# Designing a minibinder against MazG

The target is the MazG nucleotide pyrophosphohydrolase from Petrotoga.

Target sequence: MKRLRGPKGCDPALSLARRIQENAAAVGFDWVEVKDVLDKVKEEVEELNEAKTQAEVEEEFGDLLFALVNLARFLKIDPEVSLRKASEKFIERFTQMEKAIEKDGKEFEALNLEELDKYWELIKKEEKR

Starting binder: GNEDKERRMLAILAALIPASLALEDYRDENYPPGDPEAEAIMSFFDELLREQFEKYREFKKKN

Predicted complex (target, then binder):
């Protein structure tokens, strides 16, 4: 008896991953706690750091995404909707960072990553108001 | 090589940054400020992302 089914044509990839995980959980194959899922995410990051070939990189990146979808499932987050919203927030925060840099009379391309990160964190704190 | 190493670091950041942003919204929508469970999840991801970002910065300084 085959308990899991492969992808169907038009399924979005993140929704497909969640459905597969739901089906596996229904037959008893699941993590116990969110901490186990978080530990798996960290493990997949470490494996991606150790990947040596392009094929391994692609495989381990897929495994990382799968683990993140599983975290979304545990937290009752819709991964497709959430990723869209995160992408929109990234754009908005980046835009505000650009404006803050310009207001300070600085050129974006002249800043190093540490300086840019400080502007990013500044905008992040302003959003919490 | 160095290009492959950089590619792996960027792939990790590309996955973790959106996840961190999504978790910010999840926390804000579902928990009061300072909730211990929400902060534990956020701290885990913030620490993980910081570690990977620091690795990338060190790589860029040397290359």
């Amino acid at each position: 008896m085959k308990r899991l089914r492969g992808p169907k044509g038009c399924d979005p990839a993140l929704s497909l991953a969640r459905r597969i995980q739901e089906n596996a959980a229904a037959v008893g194959f699941d993590w116990v706690e969110v901490k186990d899922v978080l530990d798996k995410v960290k493990e997949e990051v470490e494996e991606l750091n150790e990947a040596k070939t392009q094929a391994e990189v692609e495989e381990e990146f897929g495994d990382l995404l799968f683990a993140l979808v599983n975290l979304a499932r545990f937290l009752k987050i819709d991964p497709e909707v959430s990723l869209r919203k995160a992408s929109e927030k990234f754009i908005e925060r980046f835009t505000q960072m650009e404006k803050a840099i310009e207001k300070d009379g600085k050129e974006f391309e002249a800043l190093n990553l540490e300086e840019l990160d400080k502007y990013w964190e500044l905008i992040k704190k302003e959003e919490k108001r | 090589g160095n290009e492959d190493k950089e590619r792996r670091m960027l792939a990790i950041l590309a996955a973790l940054i959106p996840a961190s942003l999504a978790l910010e919204d999840y926390r804000d929508e579902n928990y009061p400020p300072g909730d211990p469970e929400a902060e534990a999840i956020m701290s885990f991801f913030d620490e993980l992302l910081r570690e990977q970002f620091e690795k990338y910065r060190e790589f860029k300084k040397k290359n």

The structures here are computed rather than measured, and so is every verdict on whether a mutation strengthens binding, weakens it or leaves it alone.

## Along the binder's two helices

We begin in the binder's first helix with Ile12 to Met. The isoleucine rests against the target's Val45, Leu48 and Asn49. Compared with the starting design, our running best for now, the mutant comes out behind in the prediction. Methionine reaches the same residues, so the contacts don't explain the loss; perhaps a flexible chain fits less snugly than a branched one.

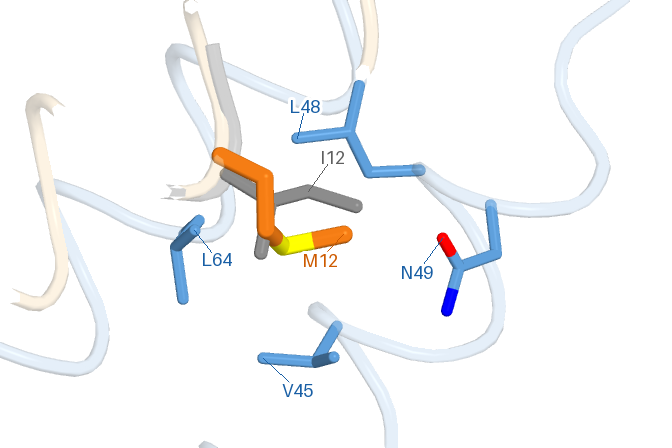
Ile12 to Met beside the target's Val45, Leu48, Asn49 and Leu64, with the old side chain gray, the new one orange and target residues blue. The close-ups each come from a single predicted structure, whose polar contacts are dashed; the discussion ignores those that don't recur across predictions.

Further along that helix, we try Glu24 to Arg. The glutamate forms salt bridges with the target's Lys89, Arg93 and Lys124. The modelled interaction gets much weaker, and the binder has no reliable placement. Presumably a positive side chain is repelled by this positive cluster.

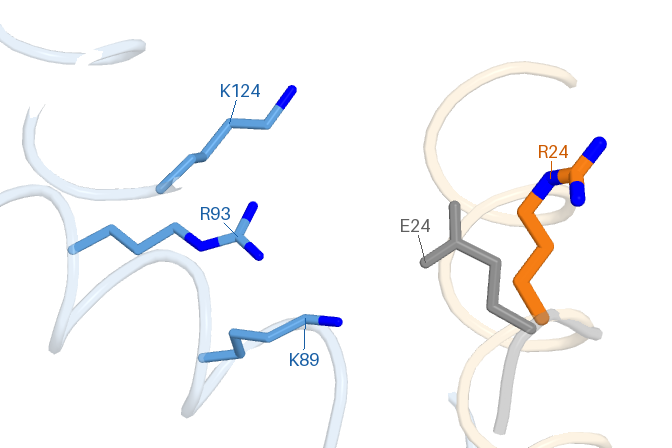
Glu24 to Arg, with the target's Lys89, Arg93 and Lys124.

Arg57 to Pro takes us late into the second helix, where the arginine leans on the target's Leu113. Predicted binding is about the same, and we keep the arginine. Proline makes no lasting contact, and other contacts are traded: the binder's Leu21 gains the target's Trp120, for example, while its Phe53 loses the target's Asp117. These shifts may cancel out.

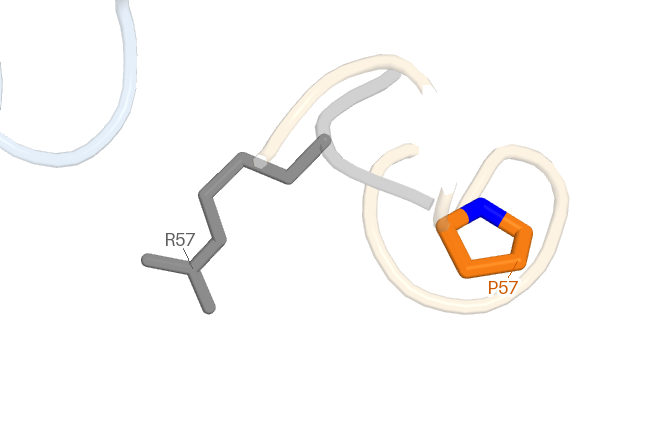
Arg57 to Pro, with the old binder laid onto the new pose and no target residue close enough to draw.

## Opposite the target's Leu83 and Ala86

Back in the first helix, the mutation is Pro18 to Arg. The proline only grazes the target's Leu83 and Ala86. This design falls far behind in the prediction, with no trustworthy bound structure. A long, charged side chain is probably hard to accommodate among nonpolar neighbors.

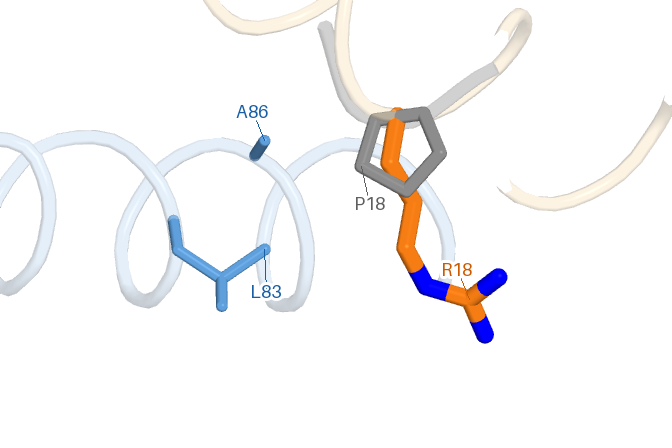
Pro18 to Arg, with the target's Leu83 and Ala86.

The same lightly touching proline is replaced again in Pro18 to Ile. This mutation is expected to help, and it becomes the running best. Isoleucine settles against the target's Phe90, and the binder's Ile17 picks up the target's Trp120, although the binder's Arg7 loses its hydrogen bond to the target's Gln54. The gain likely comes from burying more nonpolar surface, and removing a proline may also steady the helix.

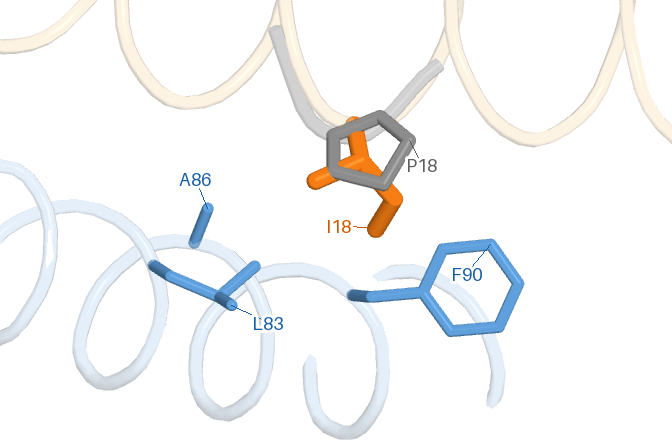
Pro18 to Ile, with the target's Leu83, Ala86 and Phe90.

## The binder's amino-terminal end

Now consider Arg8 to Gly. In the running best, this arginine lies against the target's Leu48 and hydrogen-bonds to the backbone of Leu48, Asn49 and Ala51. The modelled interaction gets stronger, so we carry Gly8 forward alongside Ile18.

Glycine merely brushes the target's Leu48 and Val57. But the binder's Gly1 now makes a backbone-to-backbone hydrogen bond with the target's Lys52, and its Asp4 meets the target's Thr53 and Gln54. Removing a bulky side chain may let this end of the binder nestle against the target's loop.

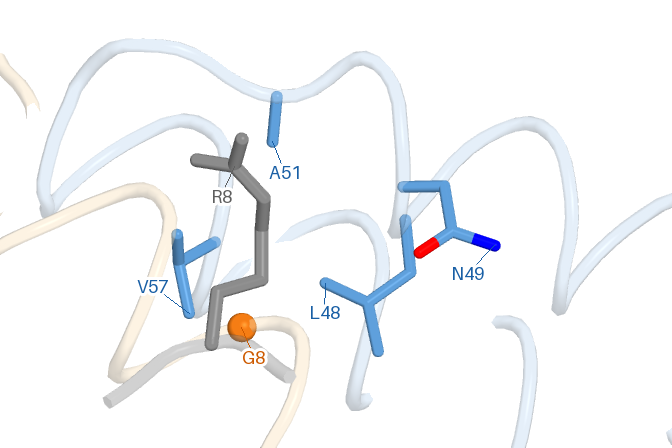
Arg8 to Gly, with the target's Leu48, Asn49, Ala51 and Val57.

Asp4 to His changes the residue that now sits against the target's Thr53 and Gln54. The prediction is essentially level, and Asp4 stays. Histidine keeps those neighbors and adds a hydrogen bond to Gln54, while the binder's Lys5 bonds to the backbone of the target's Asn49. Such bonds may do little more than replace bonds to water.

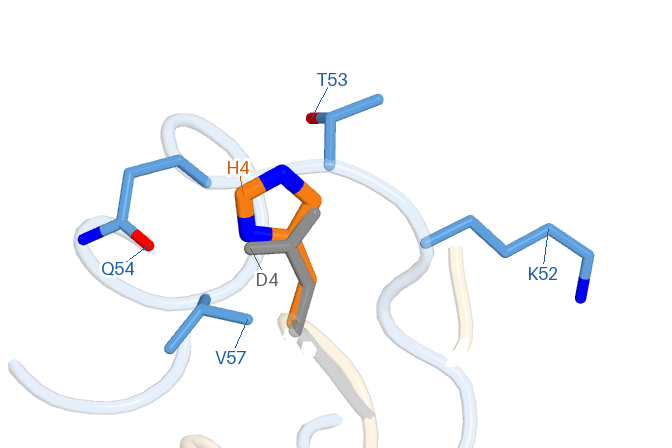
Asp4 to His, with the target's Lys52, Thr53, Gln54 and Val57.

Asp4 to Glu lengthens that same side chain, next to the target's Thr53 and Gln54, while keeping its charge. It is expected neither to help nor to hurt, and we leave it aside. The contacts are unchanged, which suggests a position tolerant of different polar residues.

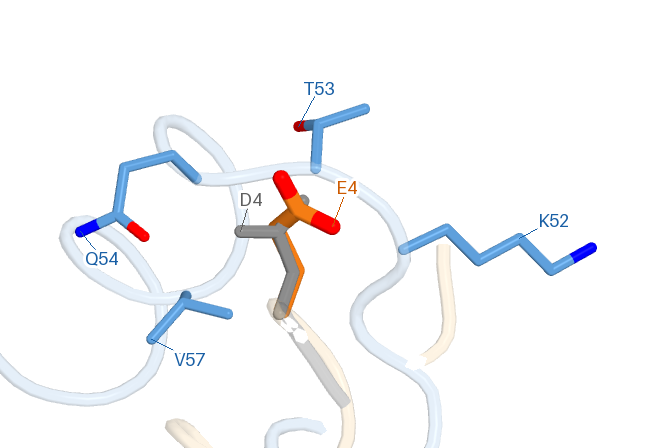
Asp4 to Glu, with the target's Lys52, Thr53, Gln54 and Val57.

## The charged cluster and the nonpolar face

We return to the binder's first helix for Glu24 to Met. The glutamate still pairs with the target's Lys89, Arg93 and Lys124, though it also lies near the like-charged Glu127. The mutation is expected to hurt a great deal. Methionine finds no stable partner, and the binder's Ile17 and Ile18 both lose the target's Phe90. Since even a neutral replacement costs so much, the salt bridges themselves seem to matter, perhaps by holding the nearby packing in place.

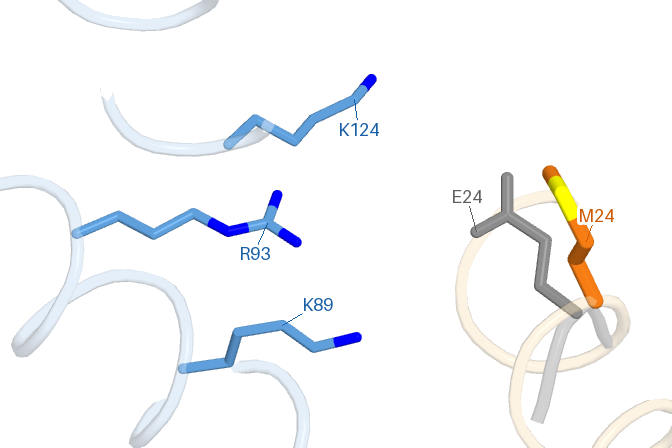
Glu24 to Met, with the target's Lys89, Arg93 and Lys124.

In the second helix we have Phe44 to Gly, where the ring lies against the target's Leu38. Here the modelled interaction weakens sharply. Glycine has no persistent contact, the binder's Phe45 loses the target's Val41, and its Gln52 loses the target's Val45. The likely cost is lost nonpolar packing, possibly compounded by glycine loosening the helix.

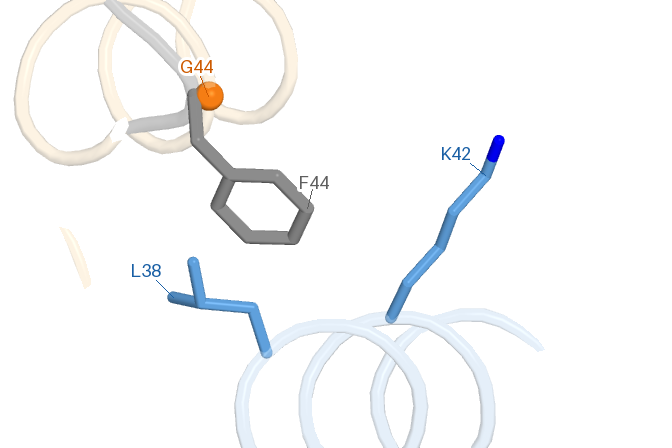
Phe44 to Gly, with the target's Leu38 and Lys42.

Ile12 to Trp revisits the binder residue that touches the target's Val45, Leu48 and Asn49. It comes out far behind in the prediction, and how it would dock is uncertain. Tryptophan is probably too large. Taken with the methionine result, this suggests that shape matters here as well as nonpolar character.

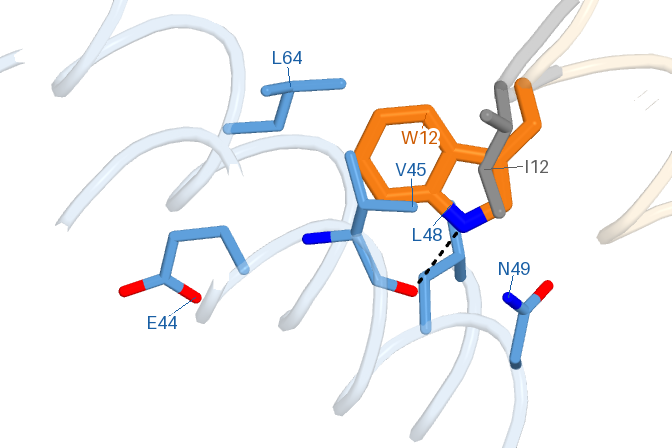
Ile12 to Trp, with the target's Glu44, Val45, Leu48, Asn49 and Leu64.

Next is Phe45 to Leu, in the second helix. The ring sits among the target's Leu38, Val41, Leu68 and Leu71. Predicted binding gets much weaker. Leucine retains only Leu71. The binder's Ala15 and Ala22 gain contacts, but its Ile17 and Ile18 come away from the target's Phe90. The smaller side chain apparently underfills the pocket and lets the binder shift.

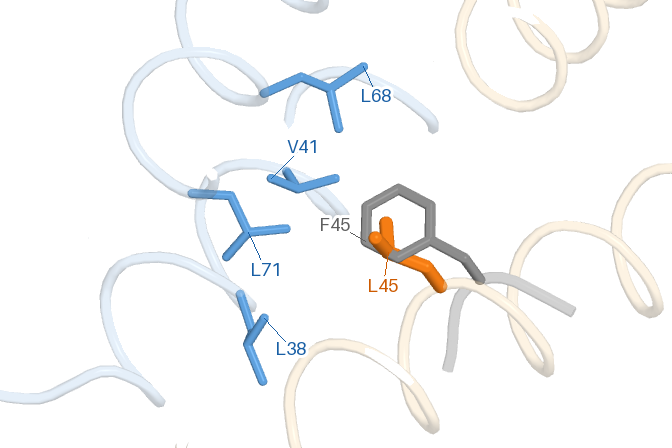
Phe45 to Leu, with the target's Leu38, Val41, Leu68 and Leu71.

With Glu24 to Lys, we again replace the binder's partner for the target's Lys89, Arg93 and Lys124. The prediction puts it well behind the running best, by a large margin, and yields no dependable arrangement of the complex. As with arginine, the mutation probably swaps attraction for repulsion, and any pull from the target's Glu127 seems insufficient to compensate.

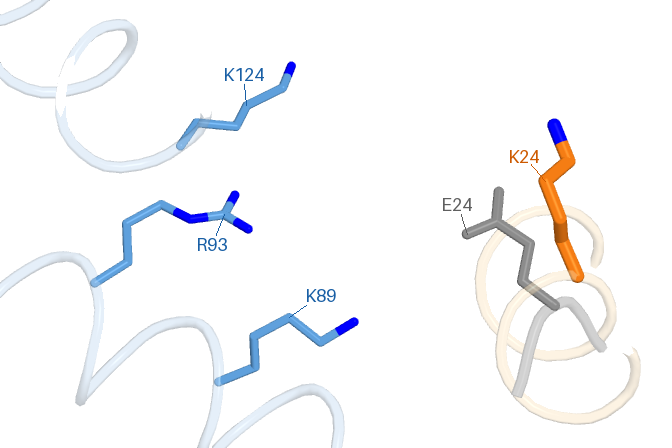
Glu24 to Lys, with the target's Lys89, Arg93 and Lys124.

## Around the target's Leu75, Phe90 and Phe61

Ile41 to Leu alters the branching of a second-helix residue that touches the target's Val34 and Leu75. The modelled interaction holds about steady, so Ile41 remains. Leucine contacts the target's Leu38 instead, plausibly exchanging one nonpolar contact for another of similar worth.

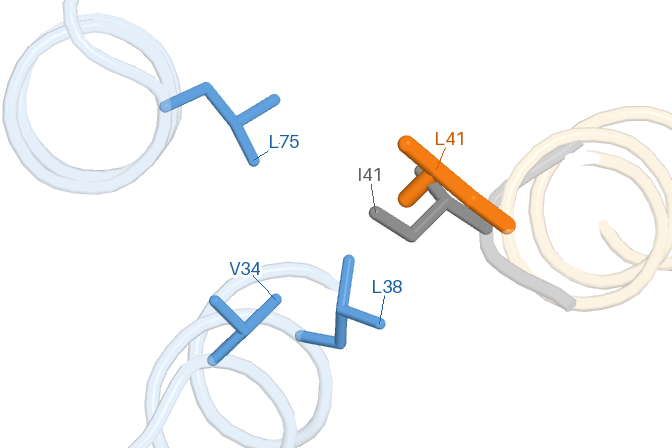
Ile41 to Leu, with the target's Val34, Leu38 and Leu75.

In Ile18 to Met, we change the isoleucine introduced earlier, which rests on the target's Phe90. The designs come out roughly even in the prediction, and we keep isoleucine. Methionine also reaches Phe90 and adds the target's Ala86 and Ser87. A fairly large nonpolar residue touching Phe90 seems to be enough.

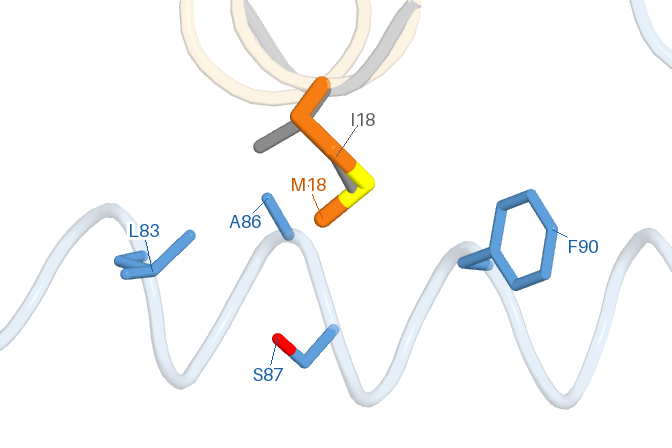
Ile18 to Met, with the target's Leu83, Ala86, Ser87 and Phe90.

Ala15 to Ile enlarges a first-helix residue that only skims the target's Phe61, Leu64 and Leu68. Little change in binding is expected, and Ala15 stays. Isoleucine fits against all of these and the target's Leu65, while the binder's Gln52 loses the target's Val45. That loss may offset the gain, but the contacts alone don't settle it.

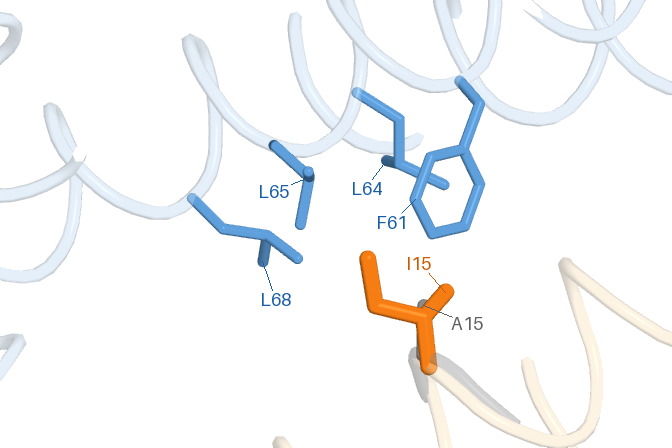
Ala15 to Ile, with the target's Phe61, Leu64, Leu65 and Leu68.

## The interface as a whole

The overall best design carries Pro18 to Ile and Arg8 to Gly. It comes out far ahead of the start in the prediction, with a confidently modelled interface.

Final binder: GNEDKERGMLAILAALIIASLALEDYRDENYPPGDPEAEAIMSFFDELLREQFEKYREFKKKN

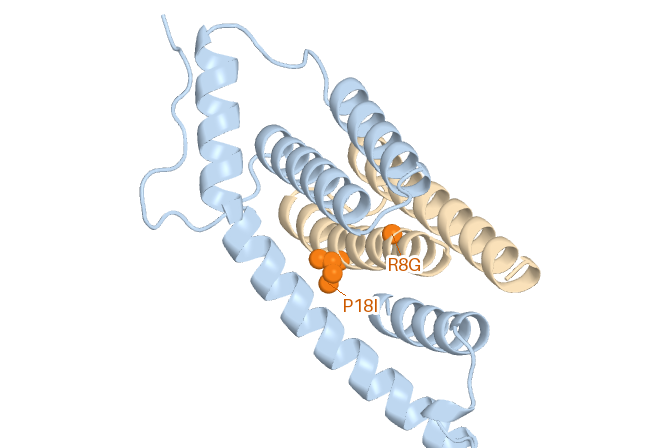
The final complex, with the target pale blue, the binder pale orange and the side chains that differ from the start as orange spheres.

So what does this target want from a binder? The predictions favor a negative charge at binder position 24, facing the target's Lys89, Arg93 and Lys124. They favor well-fitted nonpolar side chains too: phenylalanine at 44 against the target's Leu38, phenylalanine at 45 in the pocket reaching Leu68 and Leu71, isoleucine at 12 by Val45 and Leu48, and isoleucine or methionine at 18 against Phe90. At position 8 they prefer glycine to arginine, apparently leaving room to approach the target's loop. Binder positions 4, 15, 41 and 57 tolerate the replacements tried, without a predicted gain.

The changes to avoid, on these predictions, are removing or reversing the charge at 24, putting arginine at 18, shrinking either phenylalanine at 44 or 45, and placing methionine or especially tryptophan at 12.